We begin with a nanobody modelled against a bifunctional nuclease family protein from Halorussus.

The target: MDADIDAVRVAMTDDGPVPVIVLAPNDEEGVLPIFIGFEEAVSIARGMEAEDIGRPMTHDLTLDLVEELGGRVTRVVVSALEDNTYIADLHVDTPRGEAVVDARPSDSLALAARTNAPVEVEDDVFESGRRDRDEFDQLQDIKEVVDLEP

The starting nanobody: QVQLQESGGGLVQAGGSLKLSCTASGLSLDIFGAGWFRQIARKKREFVASIDGIEGNTNYLDSVKGRFIISRDDAKNTLYLQMNSLKPEDTAVYYCAAAITAYSYIDEDEVNYWGQGTQVTVSS

Here is the predicted structure of the unmutated complex.
Amino acid sequence: MDADIDAVRVAMTDDGPVPVIVLAPNDEEGVLPIFIGFEEAVSIARGMEAEDIGRPMTHDLTLDLVEELGGRVTRVVVSALEDNTYIADLHVDTPRGEAVVDARPSDSLALAARTNAPVEVEDDVFESGRRDRDEFDQLQDIKEVVDLEP
Amino acid sequence: QVQLQESGGGLVQAGGSLKLSCTASGLSLDIFGAGWFRQIARKKREFVASIDGIEGNTNYLDSVKGRFIISRDDAKNTLYLQMNSLKPEDTAVYYCAAAITAYSYIDEDEVNYWGQGTQVTVSS
Repeated sequence: MDADIDAVRVAMTDDGPVPVIVLAPNDEEGVLPIFIGFEEAVSIARGMEAEDIGRPMTHDLTLDLVEELGGRVTRVVVSALEDNTYIADLHVDTPRGEAVVDARPSDSLALAARTNAPVEVEDDVFESGRRDRDEFDQLQDIKEVVDLEP
Repeated sequence: QVQLQESGGGLVQAGGSLKLSCTASGLSLDIFGAGWFRQIARKKREFVASIDGIEGNTNYLDSVKGRFIISRDDAKNTLYLQMNSLKPEDTAVYYCAAAITAYSYIDEDEVNYWGQGTQVTVSS
């Protein structure tokens, strides 16, 4: 099913912030939350805001390399939950045909945010991990915790 | 620091009931996955029950379905396990568990925080 990156939120704990990506399917109620690392969350948020000032630089370099080699990110699919870890398939058109790269959701979504590539979630993945949106609407948006630009 | 503190264990006759409690400090149980595991003798810890989210979606080990009820009091940041119709095979150390992931169940390997455990003994 098609989904949007609805928000990057932060849950605060005594052991530090815990970022969460909130994916919202277009035609369904509820959301798919994916808990990720702080640096990855900042990267996704920067991609969503189209910010040019880069820390981390890795996702921008990755996309530059793909494009210099004649490739284009065409879609990201959150395709499985294996051993309580979400798996993403990063789809890339290349001069030799389509490549599908098994990747972390955080990296794949960081690239999707920068390219506006479609994001999809497999139906069984969404059904197994779906939560009520209201659970996450009270959390701070990561933009309120970090400065995405000076 | 994040801490989980269990209470409510003890000795009970078969057919009886106990209610376990787990109070969390340093994280909110309603955002993260929370649940109960048990360890029988020297075996691996086995999943018993979990609850997630504000809607309180629950999962249970098949052998406890209909007898055990997991619940949560968000105002007290406290997780409960109501254990009814207890059997001698329910004898175990029961652990409160919290995971930083929002999955429909909690695998032992994904648990980020454990309580110290509380003994439940069911006499025949």

Every structure and binding effect here is a computational prediction, with no experimental measurement behind it. Numbering runs sequentially along each chain rather than by an antibody scheme.

The binder's Phe32 in CDR1 and Ile100 in CDR3 lie against the target's strand residues Val18 and Phe35. To one side, the binder's Gly26 and Tyr113 hydrogen-bond to a target loop at Asp14 and Asp15. Elsewhere, CDR3 meets the target's Leu81, Asn84 and Tyr86, while CDR1 and CDR2 reach its Arg131, Asp132 and Glu135. Every mutation we make is in the binder.

## Leucine at 103

With leucine in place of Tyr103, in CDR3, predicted binding is far stronger than at the start. Tyrosine touches the target's Leu81, Asn84 and Tyr86 and hydrogen-bonds to the Asn84 backbone. Leucine keeps only the packing on Leu81 and Asn84, while the binder's Ile31 gains contact with the target's Leu139. A smaller hydrophobic side chain may let the binder settle better. We carry it forward.

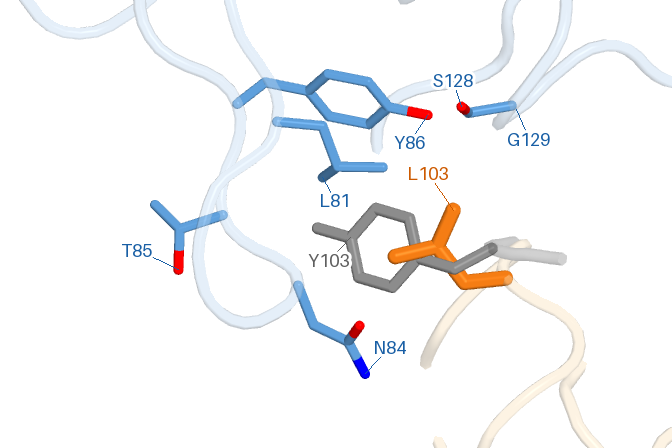
Leucine (orange) in place of Tyr103 (gray), near the target's Leu81, Asn84 and Tyr86 (blue). Only one of the repeated predictions is pictured each time, with dashes for its possible hydrogen bonds; the text follows the consensus of the predictions, so the two can differ.

## Valine at 103

Given valine in place of Leu103, the mutant is expected to fall short of the best design so far. Valine still touches the target's Leu81 and Asn84 and adds Tyr86, so lost contacts are not the explanation. Its shorter, beta-branched shape may fit less well.

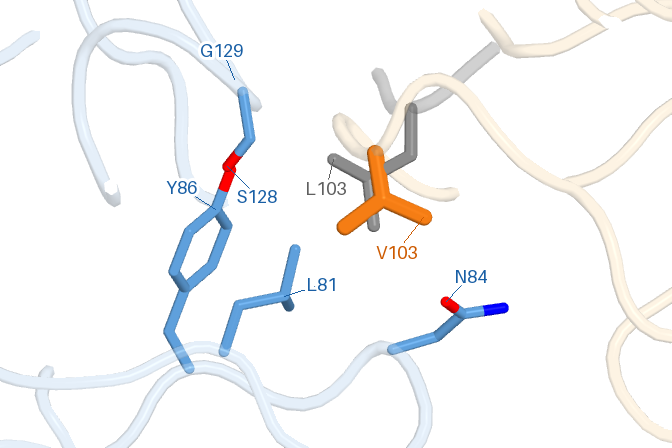
Valine in place of Leu103, near the target's Leu81, Asn84 and Tyr86.

## Asparagine at 113

Asparagine in place of Tyr113, at the end of CDR3, is predicted to weaken binding greatly. Tyrosine packs against the target's Asp15 and hydrogen-bonds to it, whereas the mutant cannot be placed reliably. Asparagine can donate a hydrogen bond but may be too short.

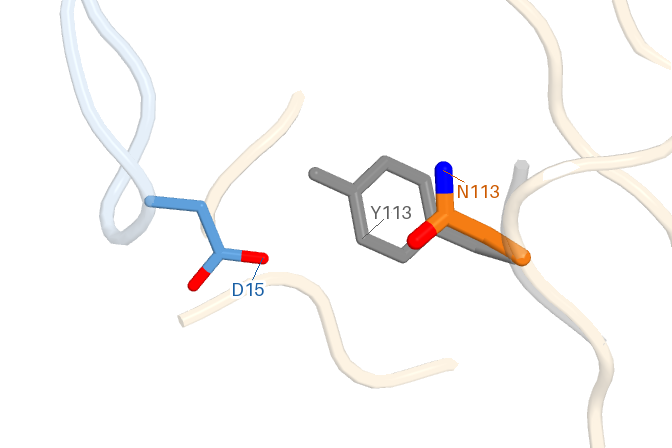
Asparagine in place of Tyr113, overlaid on the earlier pose beside the target's Asp15.

## Leucine at 113

The mutant with leucine in place of Tyr113 probably binds much less strongly. Its position on the target is uncertain. Leucine offers bulk, but nothing to replace the hydrogen bond to the target's Asp15.

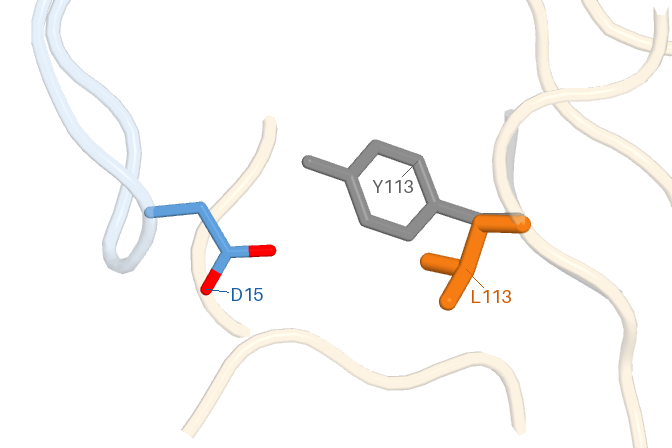
Leucine in place of Tyr113, overlaid on the earlier pose beside the target's Asp15.

## Alanine at 26, arginine at 110

For alanine in place of Gly26 and arginine in place of Glu110, the computed verdict is strongly unfavorable. Glycine bonds backbone to backbone with the target's Asp14, and glutamate, in CDR3, hydrogen-bonds to its Asn84. No dependable complex emerges, and either the stiffer backbone or the reversed charge could be responsible.

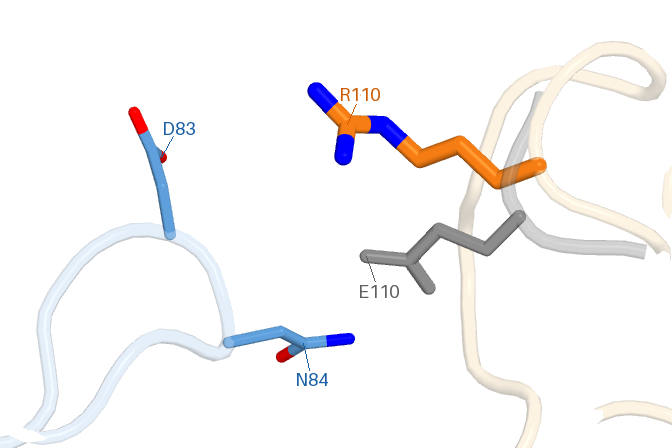
Arginine in place of Glu110, overlaid on the earlier pose near the target's Asp83 and Asn84.

## Isoleucine at 26, tryptophan at 32

With isoleucine in place of Gly26 and tryptophan in place of Phe32, we expect the binder to underperform badly. Phenylalanine nestles among the target's Ala11, Thr13, Val18 and Phe35, and glycine meets its Asp14. Added bulk might crowd either site, but the mutant's placement is too doubtful to tell.

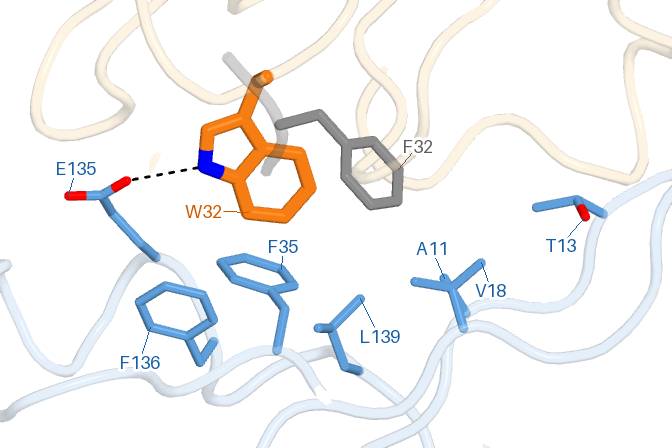
Tryptophan in place of Phe32, near the target's Ala11, Thr13, Val18 and Phe35.

## Valine at 31, leucine at 32

With valine in place of Ile31 and leucine in place of Phe32, modelled binding is far weaker. The original CDR1 pair covers the target's Val18, Phe35 and Leu139, while the mutant finds no convincing fit. Shrinking both may leave that hydrophobic surface underfilled, though we cannot separate their effects.

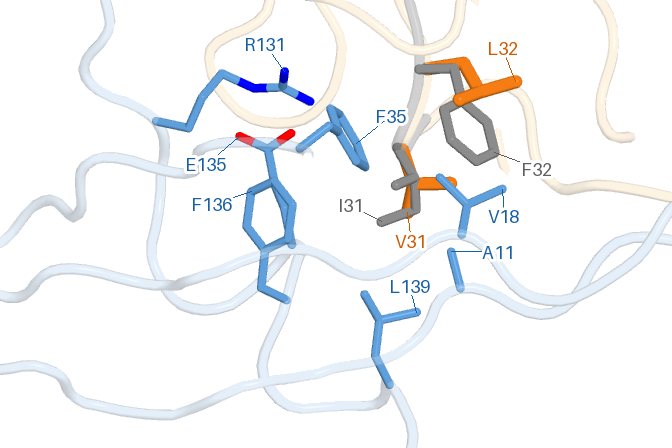
Valine in place of Ile31 and leucine in place of Phe32, overlaid on the earlier pose near the target's Val18, Phe35 and Leu139.

## Proline at 101

Given proline in place of Thr101, in CDR3, predicted binding falls far short. Threonine only grazes the target's Phe35, and proline packs against it. But the binder's Ala102 loses the target's Pro33 and its backbone hydrogen bond to Arg131, and the binder's Asp52 also loses Arg131. Proline's rigid ring plausibly reshapes the loop.

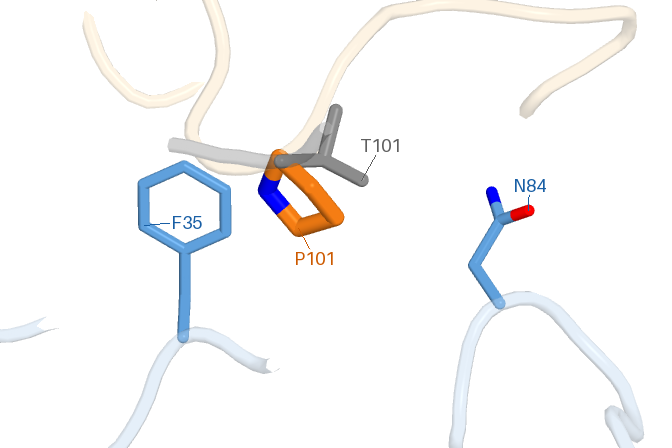
Proline in place of Thr101, near the target's Phe35 and Asn84.

## Alanine at 31

Modelled with alanine in place of Ile31, the nanobody seems a much weaker binder. Isoleucine spans the target's Phe35 and Leu139, which a lone methyl group probably cannot do. The mutant has no trustworthy orientation.

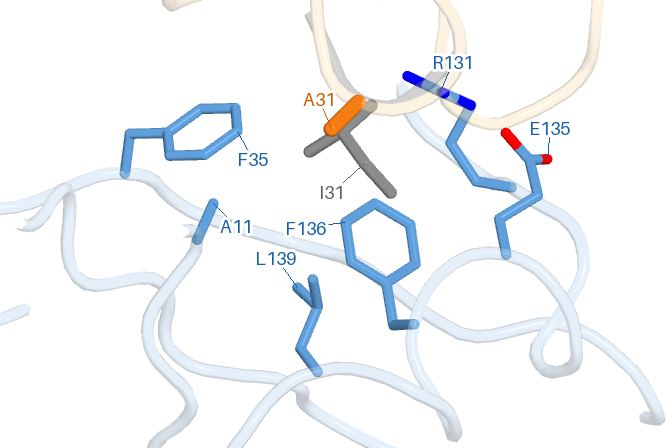
Alanine in place of Ile31, overlaid on the earlier pose near the target's Phe35 and Leu139.

## Phenylalanine at 113

The mutant with phenylalanine in place of Tyr113 probably binds far less strongly. Only a hydroxyl is removed, yet the complex becomes uncertain. That suggests the hydrogen bond to the target's Asp15 matters, and a ring alone is insufficient.

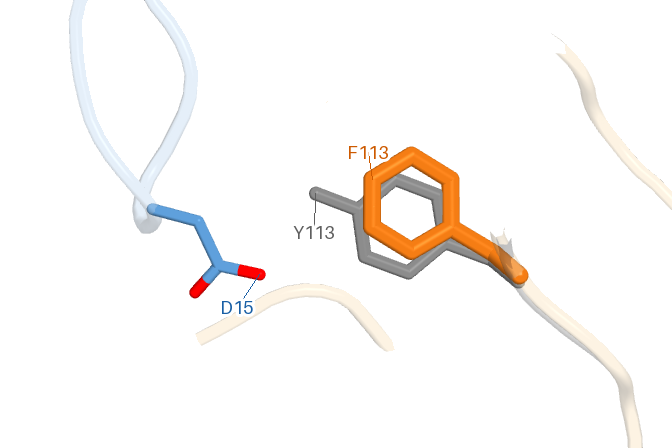
Phenylalanine in place of Tyr113, overlaid on the earlier pose beside the target's Asp15.

## Serine at 30, arginine at 54

For serine in place of Asp30 and arginine in place of Ile54, the computed verdict is favorable. Serine preserves CDR1's backbone hydrogen bond to the target's Arg131. In CDR2, isoleucine rests on the target's Glu135, whereas arginine packs on Arg130 and Arg131 and hydrogen-bonds to the Arg130 backbone, despite the like charges. The binder's Ile31 loses the target's Leu139. A less negative binder may suit the acidic residues nearby, but neither mutation can take the credit alone. Both go forward.

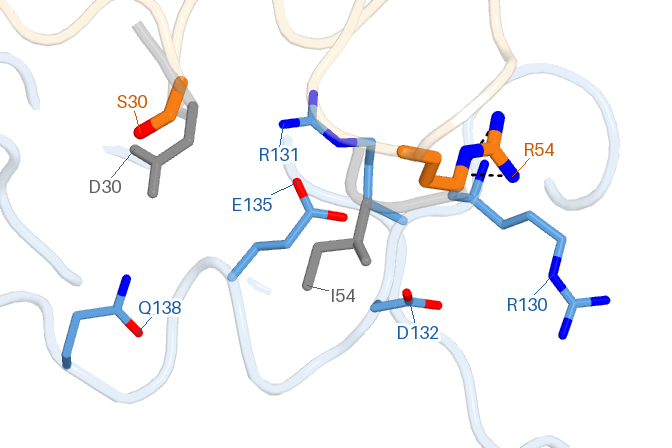
Arginine in place of Ile54 and serine in place of Asp30, near the target's Arg130, Arg131, Asp132 and Glu135.

## Tryptophan at 113

With tryptophan in place of Tyr113, we expect the mutant to outbind the best design so far. The hydrogen bond to the target's Asp15 survives. The binder's framework residue Val2 gains packing on the target's Asp14 and a backbone hydrogen bond to Asp15, and the binder's Ile31 regains Leu139. Like tyrosine, tryptophan seems to supply both reach and a donor. We keep it.

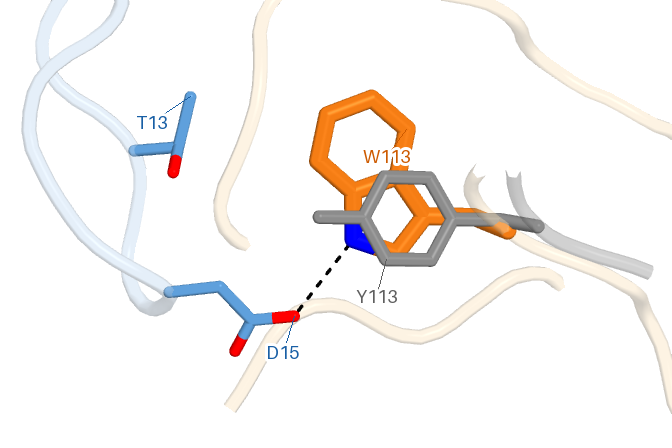
Tryptophan in place of Tyr113, near the target's Thr13 and Asp15.

## Leucine at 100, isoleucine at 102

With leucine in place of Ile100 and isoleucine in place of Ala102, predicted binding is much weaker. Position 100 keeps the target's Phe35 but loses Val18. Position 102 gives up Pro33, Phe35 and its backbone hydrogen bond to Arg131, now merely packing on that arginine. New contacts from the binder's Ile31 and Thr101 apparently cannot compensate. Together, the mutations may spoil CDR3's close fit against the strands.

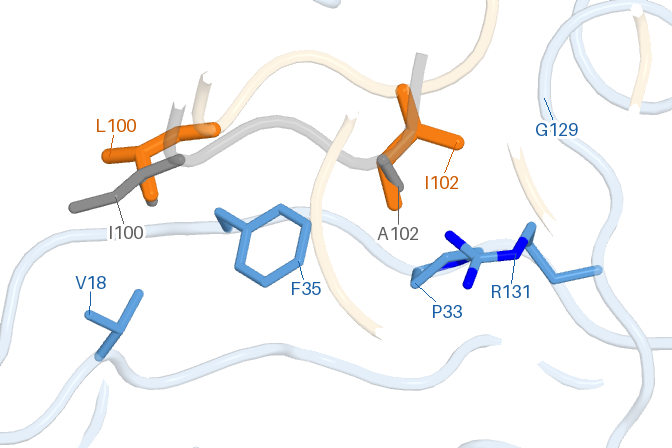
Leucine in place of Ile100 and isoleucine in place of Ala102, near the target's Val18, Pro33, Phe35 and Arg131.

## Alanine at 31 in the current design

Given alanine in place of Ile31, the mutant is expected to fall far short of the best design so far. Here isoleucine lies on the target's Phe136 and Leu139. Trimming it again leaves the placement unresolved, suggesting that this hydrophobic contact still matters.

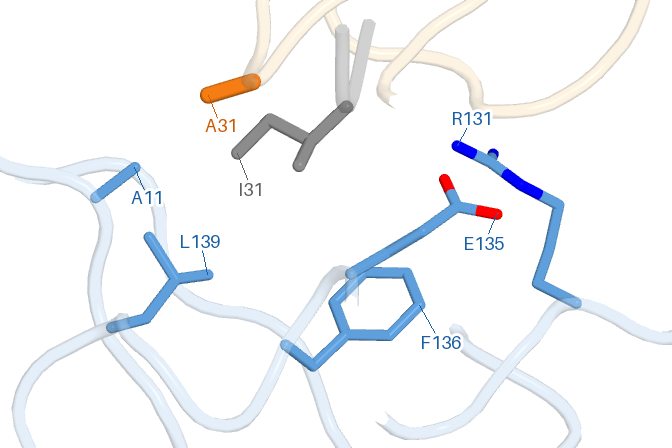
Alanine in place of Ile31, near the target's Phe136 and Leu139.

## Serine at 26

Modelled with serine in place of Gly26, the nanobody seems a weaker binder. Serine touches and hydrogen-bonds to the target's Asp14, but the bond between backbones disappears. The binder's Phe32 gains the target's Ala11, while Val2 loses its packing on Asp14, Leu27 loses Thr13, and Arg54 loses a salt bridge to Asp132. Glycine may permit a closer approach than any side chain tried here.

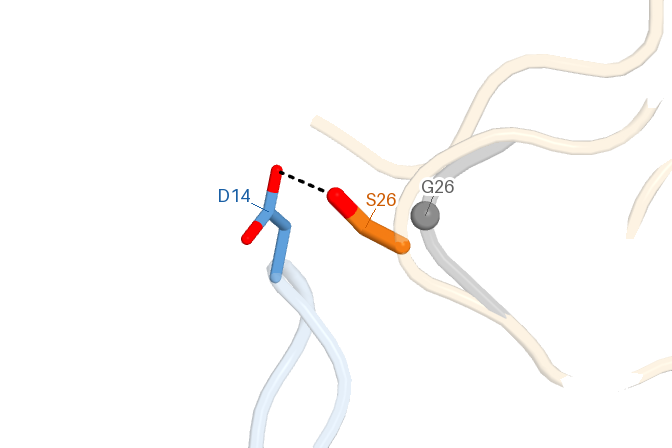
Serine in place of Gly26, beside the target's Asp14.

## Valine at 106, methionine at 113

The mutant with valine in place of Ile106 and methionine in place of Trp113 probably binds much less strongly, and cannot be positioned with confidence. Isoleucine, in CDR3, only brushes the target's Asn84. Losing tryptophan's hydrogen bond to Asp15 is the likelier cause, though the two mutations are not separated.

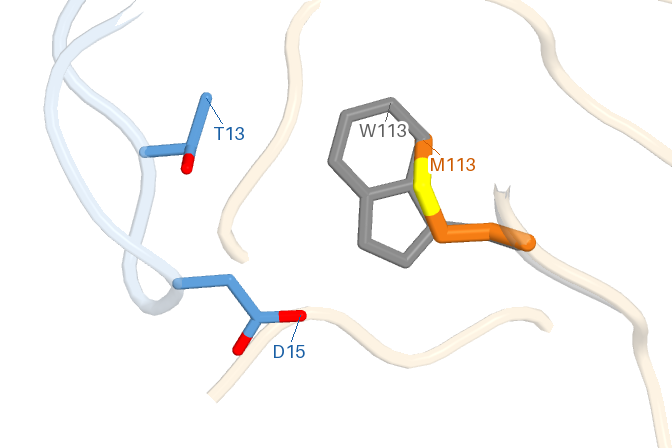
Methionine in place of Trp113, overlaid on the earlier pose near the target's Thr13 and Asp15.

## What this target asks of a binder

The best design overall carries Ser30, Arg54, Leu103 and Trp113. It is predicted to bind far better than the start, with a confidently modelled interface.

Its sequence: QVQLQESGGGLVQAGGSLKLSCTASGLSLSIFGAGWFRQIARKKREFVASIDGREGNTNYLDSVKGRFIISRDDAKNTLYLQMNSLKPEDTAVYYCAAAITALSYIDEDEVNWWGQGTQVTVSS

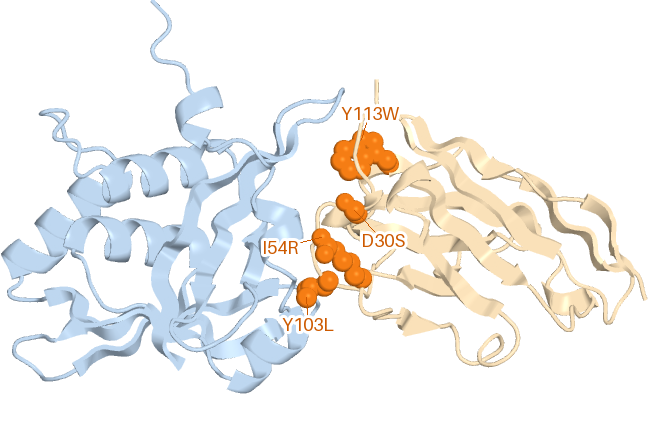
The final complex, with the target pale blue, the binder pale orange and the side chains that differ from the start as orange spheres.

The predictions favor a hydrophobic center, with the binder's Phe32, Ile100 and small Ala102 over the target's Val18, Pro33 and Phe35, and Ile31 reaching Phe136 and Leu139. Beside the target's Leu81 and Asn84, they prefer leucine at 103 to tyrosine or valine.

At the target's Asp14 and Asp15, they favor glycine at 26 and an aromatic hydrogen-bond donor at 113, preferably tryptophan. Near its Arg131 and Asp132, they favor Ser30 and Arg54 as a pair.

They argue against trimming Ile31, putting proline at 101, adding a side chain at 26, or giving position 113 one that is short or cannot donate a hydrogen bond.